A minibinder for 2-C-methyl-D-erythritol 4-phosphate cytidylyltransferase

Our target was bacterial 2-C-methyl-D-erythritol 4-phosphate cytidylyltransferase, an enzyme in the pathway that makes isoprenoid precursors.

Here is the target sequence: MSKVYGLILASGTGERAGFPVPKQFIKVAGKTILEYSLDAFERSDKVDEIITIIHPEFKDLTEKIIKNKYKKVTKVLKGGRIRQESSYRGIYAIDDEHSFVLIHDGVRPFISQKIIDNCIDALKYYDAVAVAIPSVDTLIEINDSKFICHIPDRRSIMRVQTPQAFKLGIIKKAHNLALIDKEVEFTDDCSLVLKYKCAEVYVVNGEERNIKITYPEDLLMFEKFLEEKGMGSKE

The site ran across several target helices and a neighbouring strand. In the middle lay Tyr88 and Tyr92, with Glu85 and Arg89 on the same helix and Asp95 in the loop beyond. Another helix offered Asn176 and a hydrophobic patch of Leu177, Leu179 and Ile180. Elsewhere, Lys59 and the strand carrying Lys75 and Lys78 supplied positive charge.

We started from this 73-residue minibinder: RRPRPLTRRQRRRKRRQLTKQREFISEWGAELLEEGEGADPDDVAAFQRALADWLRQLEDFLQAPPASDEDEQ

Computed backbone of the complex, before any changes:
């Protein structure tokens, strides 16, 4: 049985989206957004270790917040200049080359055990796995003059989420090949795998509520979610 | 060592990848050197693993069988 790592990316700063502090450190019902994401991976029977990647300015704070709370969190590493670099550093913190890694945005606290389990189960048959949901909106392509040039079939279009799950060797290869291209515009890890033809990417079903906390009102949605699950108790 | 012939195109791509990877690792290492004694052992270990993996890849590349005359098919 391959060892399974959760790699939680939380290297963003508080300079984005109008939040006064980095989103991962905002508390809801007594716990930070990051802690809720960590909880989901900690509680999984199939995840063996968790590695967290944090912006250098907040590494000490994060270690203080999570100290003695998470048995599976074995490393807290400093992120790089961009998400791609932070993911790269996390991948090289894993010393078992036959392992599986689930790369997850630390500001997606709605993540469920079902999604985590489905990703790990799919890795028994596939080398790379993405989580996605159907798009409910019509999408369009535009040309350089801002005219619509194509409307894709909505049934073949999905919105990607995290986790994104890989055999370690596959994602390492993709990241190393991506360093050849100076024009790096990657905002996720599956795009690297596809661009450099390292594997096909299998899609497992996501959940509509597995959103990335982006706006302050998303925090109200998350608070309601916790109340519905009975997780709003004080700690 | 594994005898794994690469096409000429594959060898050029691997050489370029190894070059860019070393540059990236050097920048990462420079960051850790600025931290000196304050550098976290886990960050240093991840860096050292990336460097060791690069060295292993370089060794494999240099010891690979001669490139095939046929391009990748």
């Amino acid at each position: 049985m391959s060892k399974v790592y959760g790699l939680i990316l939380a290297s963003g700063t508080g300079e984005r989206a109008g939040f006064p502090v980095p989103k991962q450190f905002i508390k809801v019902a007594g716990k930070t957004i990051l802690e809720y994401s960590l909880d989901a991976f900690e509680r999984s029977d199939k995840v063996d270790e968790i590695i967290t990647i944090i912006h250098p300015e907040f590494k000490d704070l994060t270690e203080k917040i999570i100290k003695n709370k998470y048995k599976k969190v074995t490393k807290v590493l400093k992120g790089g200049r961009i998400r791609q670099e932070s993911s790269y550093r996390g991948i090289y913190a894993i010393d078992d080359e036959h392992s599986f890694v689930l790369i997850h945005d630390g500001v997606r606290p709605f993540i469920s055990q079902k999604i985590i389990d489905n990703c790990i189960d799919a890795l028994k048959y596939y080398d790379a796995v993405a989580v996605a949901i159907p798009s409910v909106d019509t999408l369009i392509e535009i040309n350089d003059s801002k005219f619509i040039c194509h409307i894709p079939d909505r049934r073949s279009i999905m919105r990607v989420q995290t986790p994104q799950a890989f055999k370690l060797g596959i994602i390492k290869k993709a990241h190393n090949l991506a360093l050849i291209d100076k024009e790096v515009e990657f905002t996720d890890d599956c795009s690297l795998v596809l661009k450099y033809k390292c594997a096909e990417v299998y899609v497992v079903n996501g959940e509509e509520r597995n959103i990335k906390i982006t706006y302050p009102e998303d925090l109200l949605m998350f608070e309601k979610f916790l109340e519905e699950k009975g997780m709003g108790s004080k700690e | 060592r594994r005898p794994r012939p690469l096409t000429r195109r594959q060898r050029r791509r691997k050489r370029r990848q190894l070059t860019k990877q070393r540059e990236f690792i050097s920048e990462w290492g420079a960051e850790l050197l600025e931290e000196g004694e304050g550098a976290d052992p886990d960050d240093v270990a991840a860096f050292q693993r990336a460097l060791a993996d690069w060295l292993r890849q370089l060794e494999d590349f240099l010891q690979a069988p001669p490139a095939s005359d046929e391009d990748e098919q």

It met the target with two helices and the loop between them. All the structures, and every gain, loss or tie I describe, were computed rather than measured.

In the first trial, D43V and R49K, applied to the starting design, were predicted to disfavor binding strongly. Binder Asp43 had formed a salt bridge with target Lys59 and a hydrogen bond to the backbone of target Lys78, while binder Arg49 had engaged target Tyr92 and Asp95. The variant could not be placed reliably on the target. Valine cannot make aspartate's polar contacts, which may explain the loss, although the shorter lysine could also have contributed.

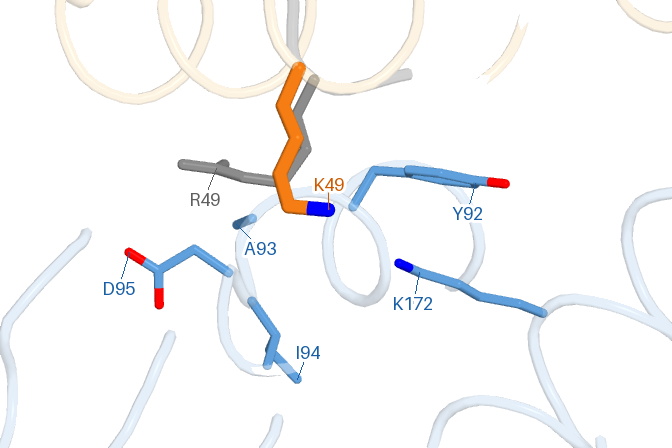
R49K is overlaid on the earlier pose near target Tyr92 and Asp95, with the old side chain gray, the new one orange and target residues blue. Here and below, any dashes link polar atoms that lie close in one sampled model; some don't hold up in repeat predictions, and the text doesn't count them.

The second trial paired W28Y with D53Q, and per the model, it probably lowered affinity a great deal. Binder Trp28, in the first helix, had rested against target Tyr88 and Arg89, and binder Asp53, in the second, had hydrogen-bonded to target Tyr92. Both mutations look mild, yet no dependable pose emerged. Tyrosine offers a smaller ring surface and glutamine is longer than aspartate, so either might have spoiled the fit.

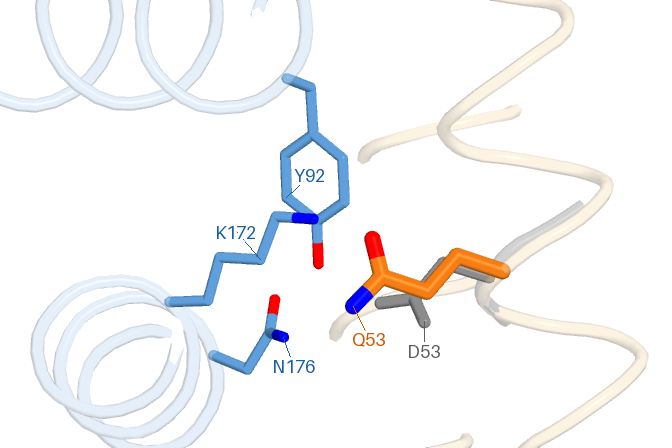
D53Q is overlaid on the earlier pose beside target Tyr92, Lys172 and Asn176.

Next came W28D with Q57S, a pair expected to weaken the complex severely. Binder Gln57 had only grazed target Asn176, so my suspicion fell on binder position 28. There a broad aromatic ring gave way to a small acid, in the neighbourhood of target Glu85. With two mutations and no trustworthy pose, that remained an inference.

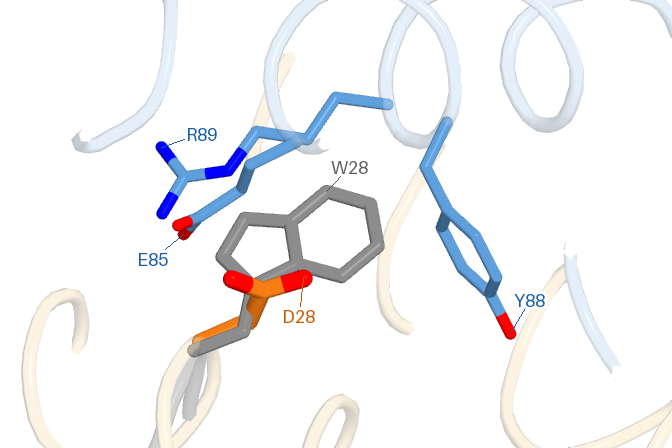
W28D is shown on the earlier pose with target Glu85, Tyr88 and Arg89.

For the fourth trial, W28Y with A46W, the predicted direction of binding was steeply downward. Binder Ala46, in the second helix, had sat against target Ala93. Where two alanines meet there is often little spare room, so a tryptophan may have pushed the surfaces apart. The model found no convincing arrangement, however, and the loss of binder Trp28 could equally have been responsible.

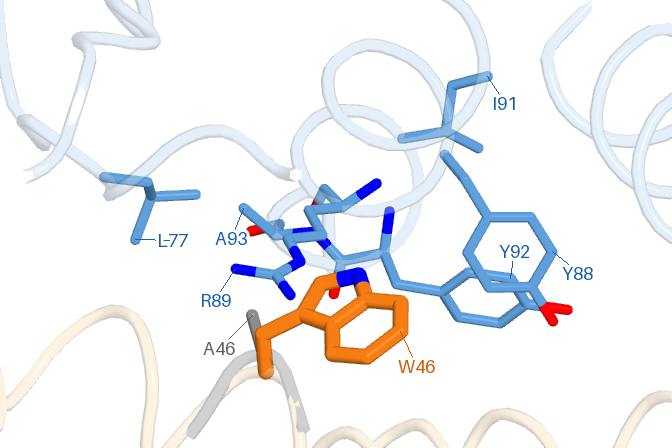
A46W is shown on the earlier pose among target Leu77, Tyr88, Arg89, Tyr92 and Ala93.

Applied to the best design so far, which was still the start, Q21W and D42T were computed to disfavor binding heavily. Binder Gln21 had hydrogen-bonded to target Tyr88 and Asn176, linking two helices of the site, and binder Asp42 had leaned on target Lys75. The variant's position on the target was uncertain. A glutamine amide can both donate and accept hydrogen bonds, and a bulky indole was plausibly a poor substitute.

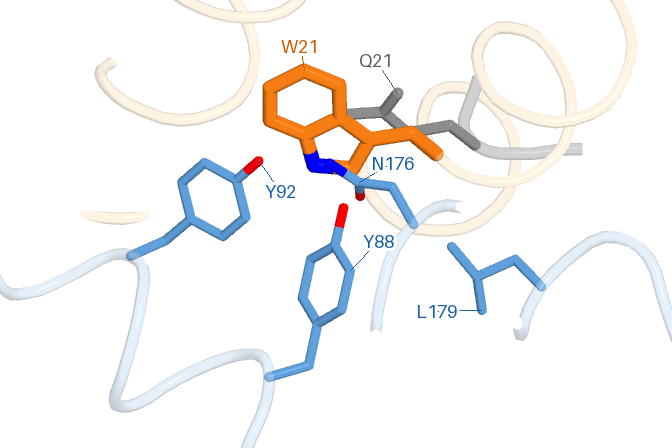
Q21W is overlaid on the earlier pose near target Tyr88, Tyr92, Asn176 and Leu179.

The sixth trial brought F24K and E35W, which according to the model probably reduced affinity sharply. Binder Phe24 had nestled against target Glu85, Tyr88 and Leu179, and binder Glu35 had formed a salt bridge with target Lys78. So one mutation put a charge into a largely hydrophobic contact, and the other took a charge out of an ion pair. There was no reliable pose to suggest which mattered more.

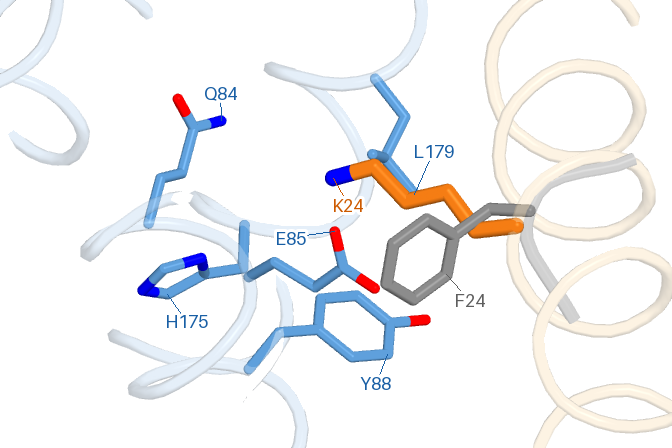
F24K is shown on the earlier pose with target Glu85, Tyr88 and Leu179.

Now consider F47A with R49N, a pair expected to strengthen the complex. Like the arginine before it, binder Asn49 lay against target Tyr92 and hydrogen-bonded to its backbone, but it met target Asp95 with a hydrogen bond in place of a salt bridge. A shorter side chain may have made these contacts with less flexibility to surrender. Binder position 47 had no lasting target contact before or after, though an indirect effect was possible. Both mutations were carried forward.

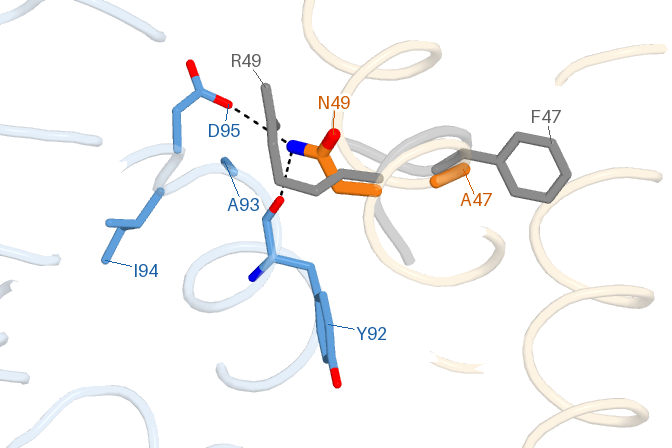
R49N and F47A are shown with target Tyr92, Ala93, Ile94 and Asp95.

On that new background, the eighth trial made W28D and D42W, and predicted binding went far downward. The binder gave up the ring that had covered target Tyr88 and Arg89, and acquired a large one at position 42, beside the strand bearing target Lys75. It no longer settled into a credible pose. Lost packing, added crowding or both could have been the cause.

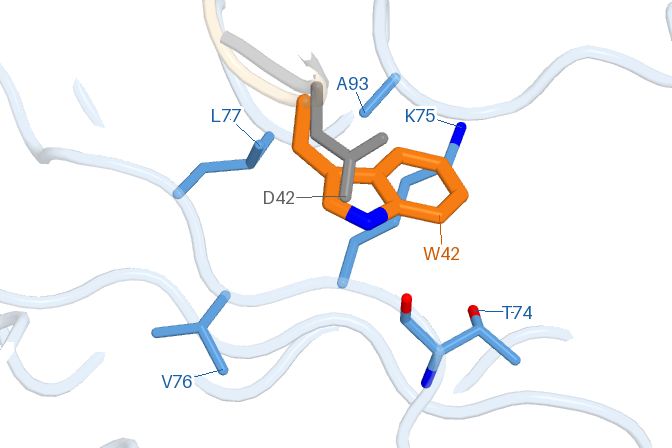
D42W is overlaid on the earlier pose beside target Thr74, Lys75, Val76 and Leu77.

Applied to the best design so far, R16L and A45R were predicted to favor binding strongly. Binder Leu16 touched target Ile180, as the arginine had, but now a hydrophobic side chain faced a hydrophobic partner. Binder Ala45 had made no persistent contact, whereas Arg45 formed a salt bridge with target Asp95, the acid that had lost its positive partner with R49N. Both changes made chemical sense, and the trial could not divide the credit. This became the best design so far.

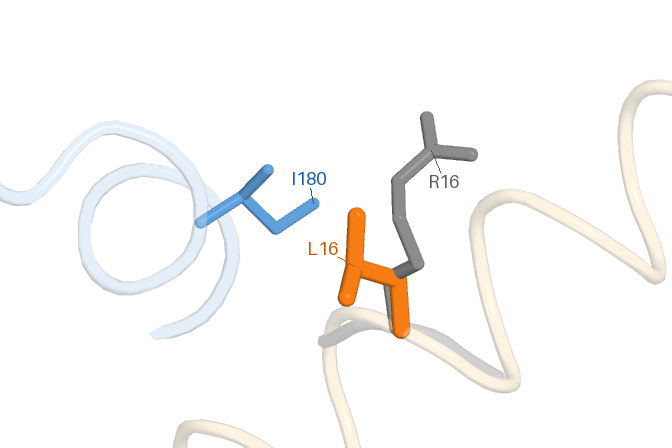
R16L is shown beside target Ile180.

The tenth trial combined Q17L and E27W, and per the model, affinity probably fell a long way. Binder Gln17 had lain across target Asn176, Leu177 and Ile180, while binder Glu27 had only brushed target Arg81. You might have thought leucine would suit that patch, but the variant could not be positioned with any certainty. The earlier contacts did not explain so large a loss.

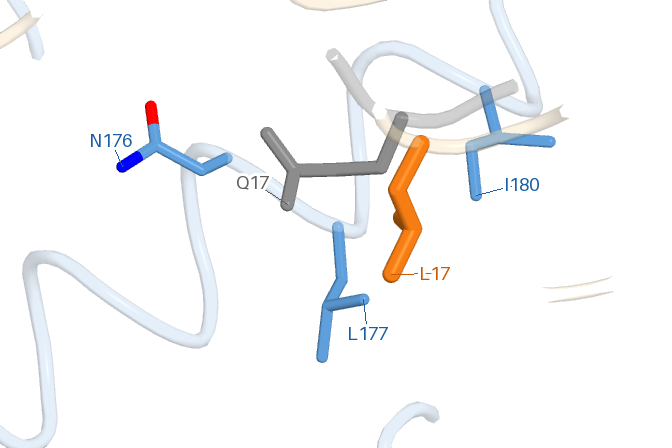
Q17L is shown on the earlier pose with target Asn176, Leu177 and Ile180.

Then came R12A with D42A, which together were expected to weaken the complex greatly. Binder position 12 had no stable target contact as either arginine or alanine. Binder Asp42 had rested on target Lys75, and Ala42 merely skimmed that lysine and target Leu77. Removing an acid near a lysine might cost something, but this was a small visible change for such a large effect.

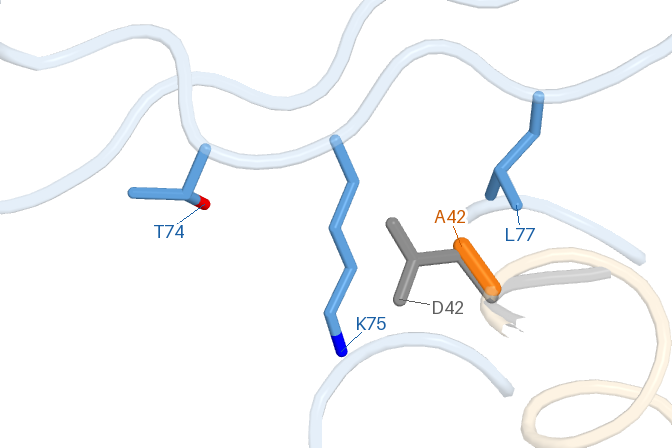
D42A is shown with target Thr74, Lys75 and Leu77.

For the twelfth trial, K20A with Q57E, predicted binding moved in neither direction to speak of. Binder Ala20 still touched target Leu179, and binder position 57 stayed at the fringe of target Asn176. Elsewhere, binder Glu23 gained a salt bridge with target Lys182, while binder Gln21 lost its hydrogen bonds to target Tyr88 and Asn176. Those changes may have cancelled, and neither mutation was kept.

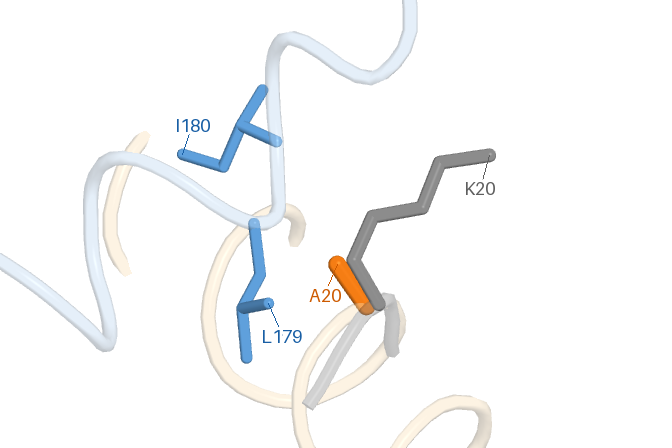
K20A is shown beside target Leu179 and Ile180.

Applied to the best design so far, K20R and F24D were computed to disfavor binding. Binder Arg20 stayed on target Leu179, reached target Lys182 and hydrogen-bonded to the backbone of target Ile180. But binder Asp24 lost the phenylalanine's contact with target Tyr88 and brought a negative charge close to target Glu85. Binder Gln21 also lost its packing against target Asn176. The repulsion and lost packing likely outweighed whatever the arginine added.

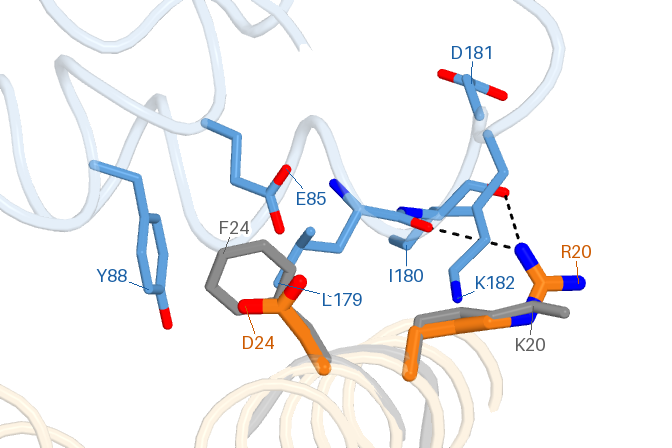
K20R and F24D are shown with target Glu85, Tyr88, Leu179, Ile180 and Lys182.

The fourteenth trial joined K20A to D42A, and per the model, it probably left affinity about where it was. The binder's new alanines kept contact with target Leu179 and Lys75, respectively. Meanwhile binder Arg13 settled against target Leu177, and binder Glu23 paired with target Lys182. So the acid at binder position 42 seemed dispensable in this setting, although the variant was not carried forward.

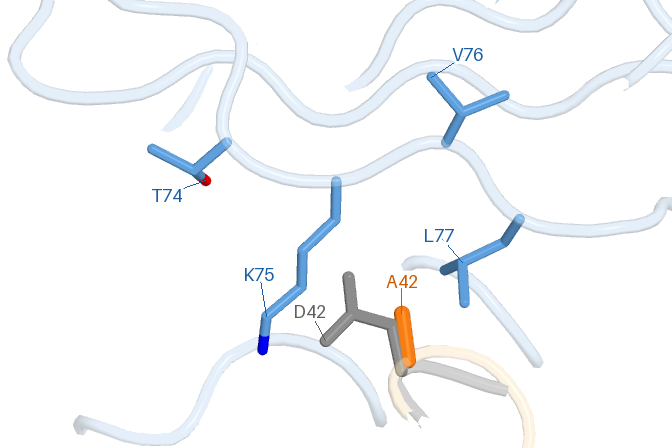
D42A is shown beside target Thr74, Lys75, Val76 and Leu77.

Take R13M with K20W next, a combination expected to weaken the complex. Binder Arg13 had made glancing contact with target Leu177, Ile180 and Tyr196, and Met13 grazed only the isoleucine. Binder Trp20 spread over target Leu179, Ile180 and Lys182, going beyond the lysine's contacts. Touching more of the target was evidently not enough, and the contacts gave no clear reason for the decline.

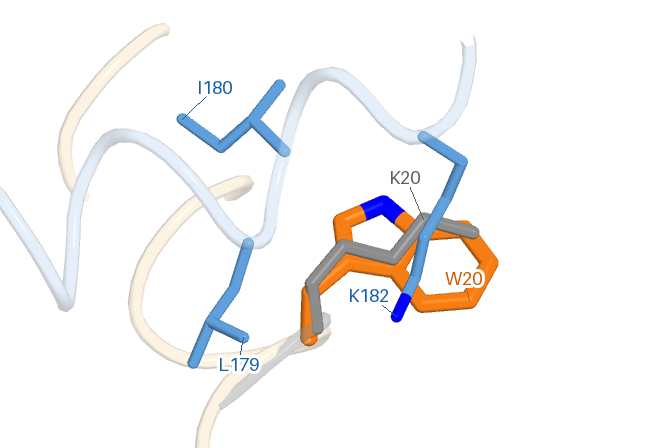
K20W is shown with target Leu179, Ile180 and Lys182.

For the sixteenth trial, R12A with K20A, predicted binding stayed roughly level. Binder Ala12 had no regular target partner, and binder Ala20 remained on target Leu179. Again binder Arg13 met target Leu177, and binder Glu23 bridged to target Lys182. That bridge appeared in every K20A variant and may have offset small losses. R12A and D42A had thus each been tolerated alongside K20A, which left their poor showing together unexplained. Neither mutation from this trial was kept.

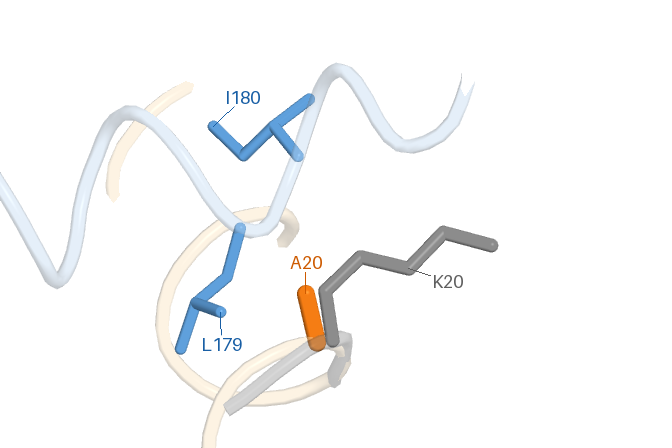
K20A is shown next to target Leu179 and Ile180.

The best design overall was therefore the one from the ninth trial, carrying R16L, A45R, F47A and R49N. Its interface was modelled with confidence, and it was predicted to bind far better than the start.

Here is its sequence: RRPRPLTRRQRRRKRLQLTKQREFISEWGAELLEEGEGADPDDVRAAQNALADWLRQLEDFLQAPPASDEDEQ

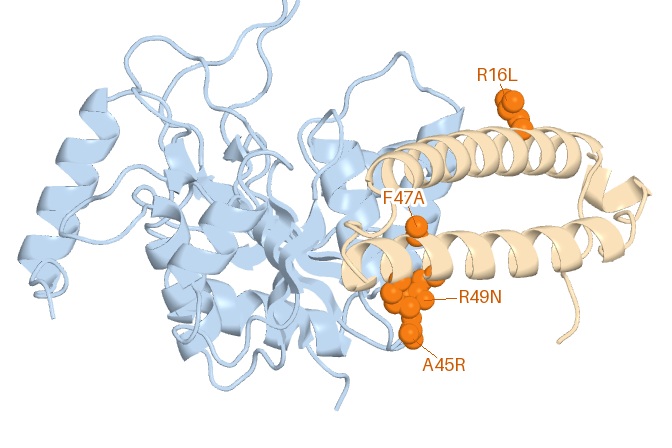
The whole final complex is shown with the target pale blue, the binder pale orange and the side chains of R16L, A45R, F47A and R49N as orange spheres.

So what did this target want from a binder? Along the first helix, the predictions favored aromatic residues at binder positions 24 and 28, against target Tyr88 and its neighbours. They favored designs with glutamines at binder positions 17 and 21, around target Asn176, and a leucine at position 16, facing target Ile180. Further along, the preferred design kept acids opposite the target's bases, with binder Glu31, Glu35 and Asp43 meeting target Arg89, Lys78 and Lys59, and binder Asp40 sharing that last lysine. On the second helix, it had small residues at binder positions 46 and 50, hydrogen-bonding partners for target Tyr92 in binder Asn49 and Asp53, and an arginine at binder position 45 to pair with target Asp95.

Since the mutations all came in pairs, advice on any single position remained an inference. Binder position 20 tolerated alanine, while designs with larger residues there fared worse. Above all, the predictions argued against replacing binder Trp28, putting a charge at binder position 24, stripping acids from their salt bridges, or crowding tryptophan into places where a smaller side chain already fitted.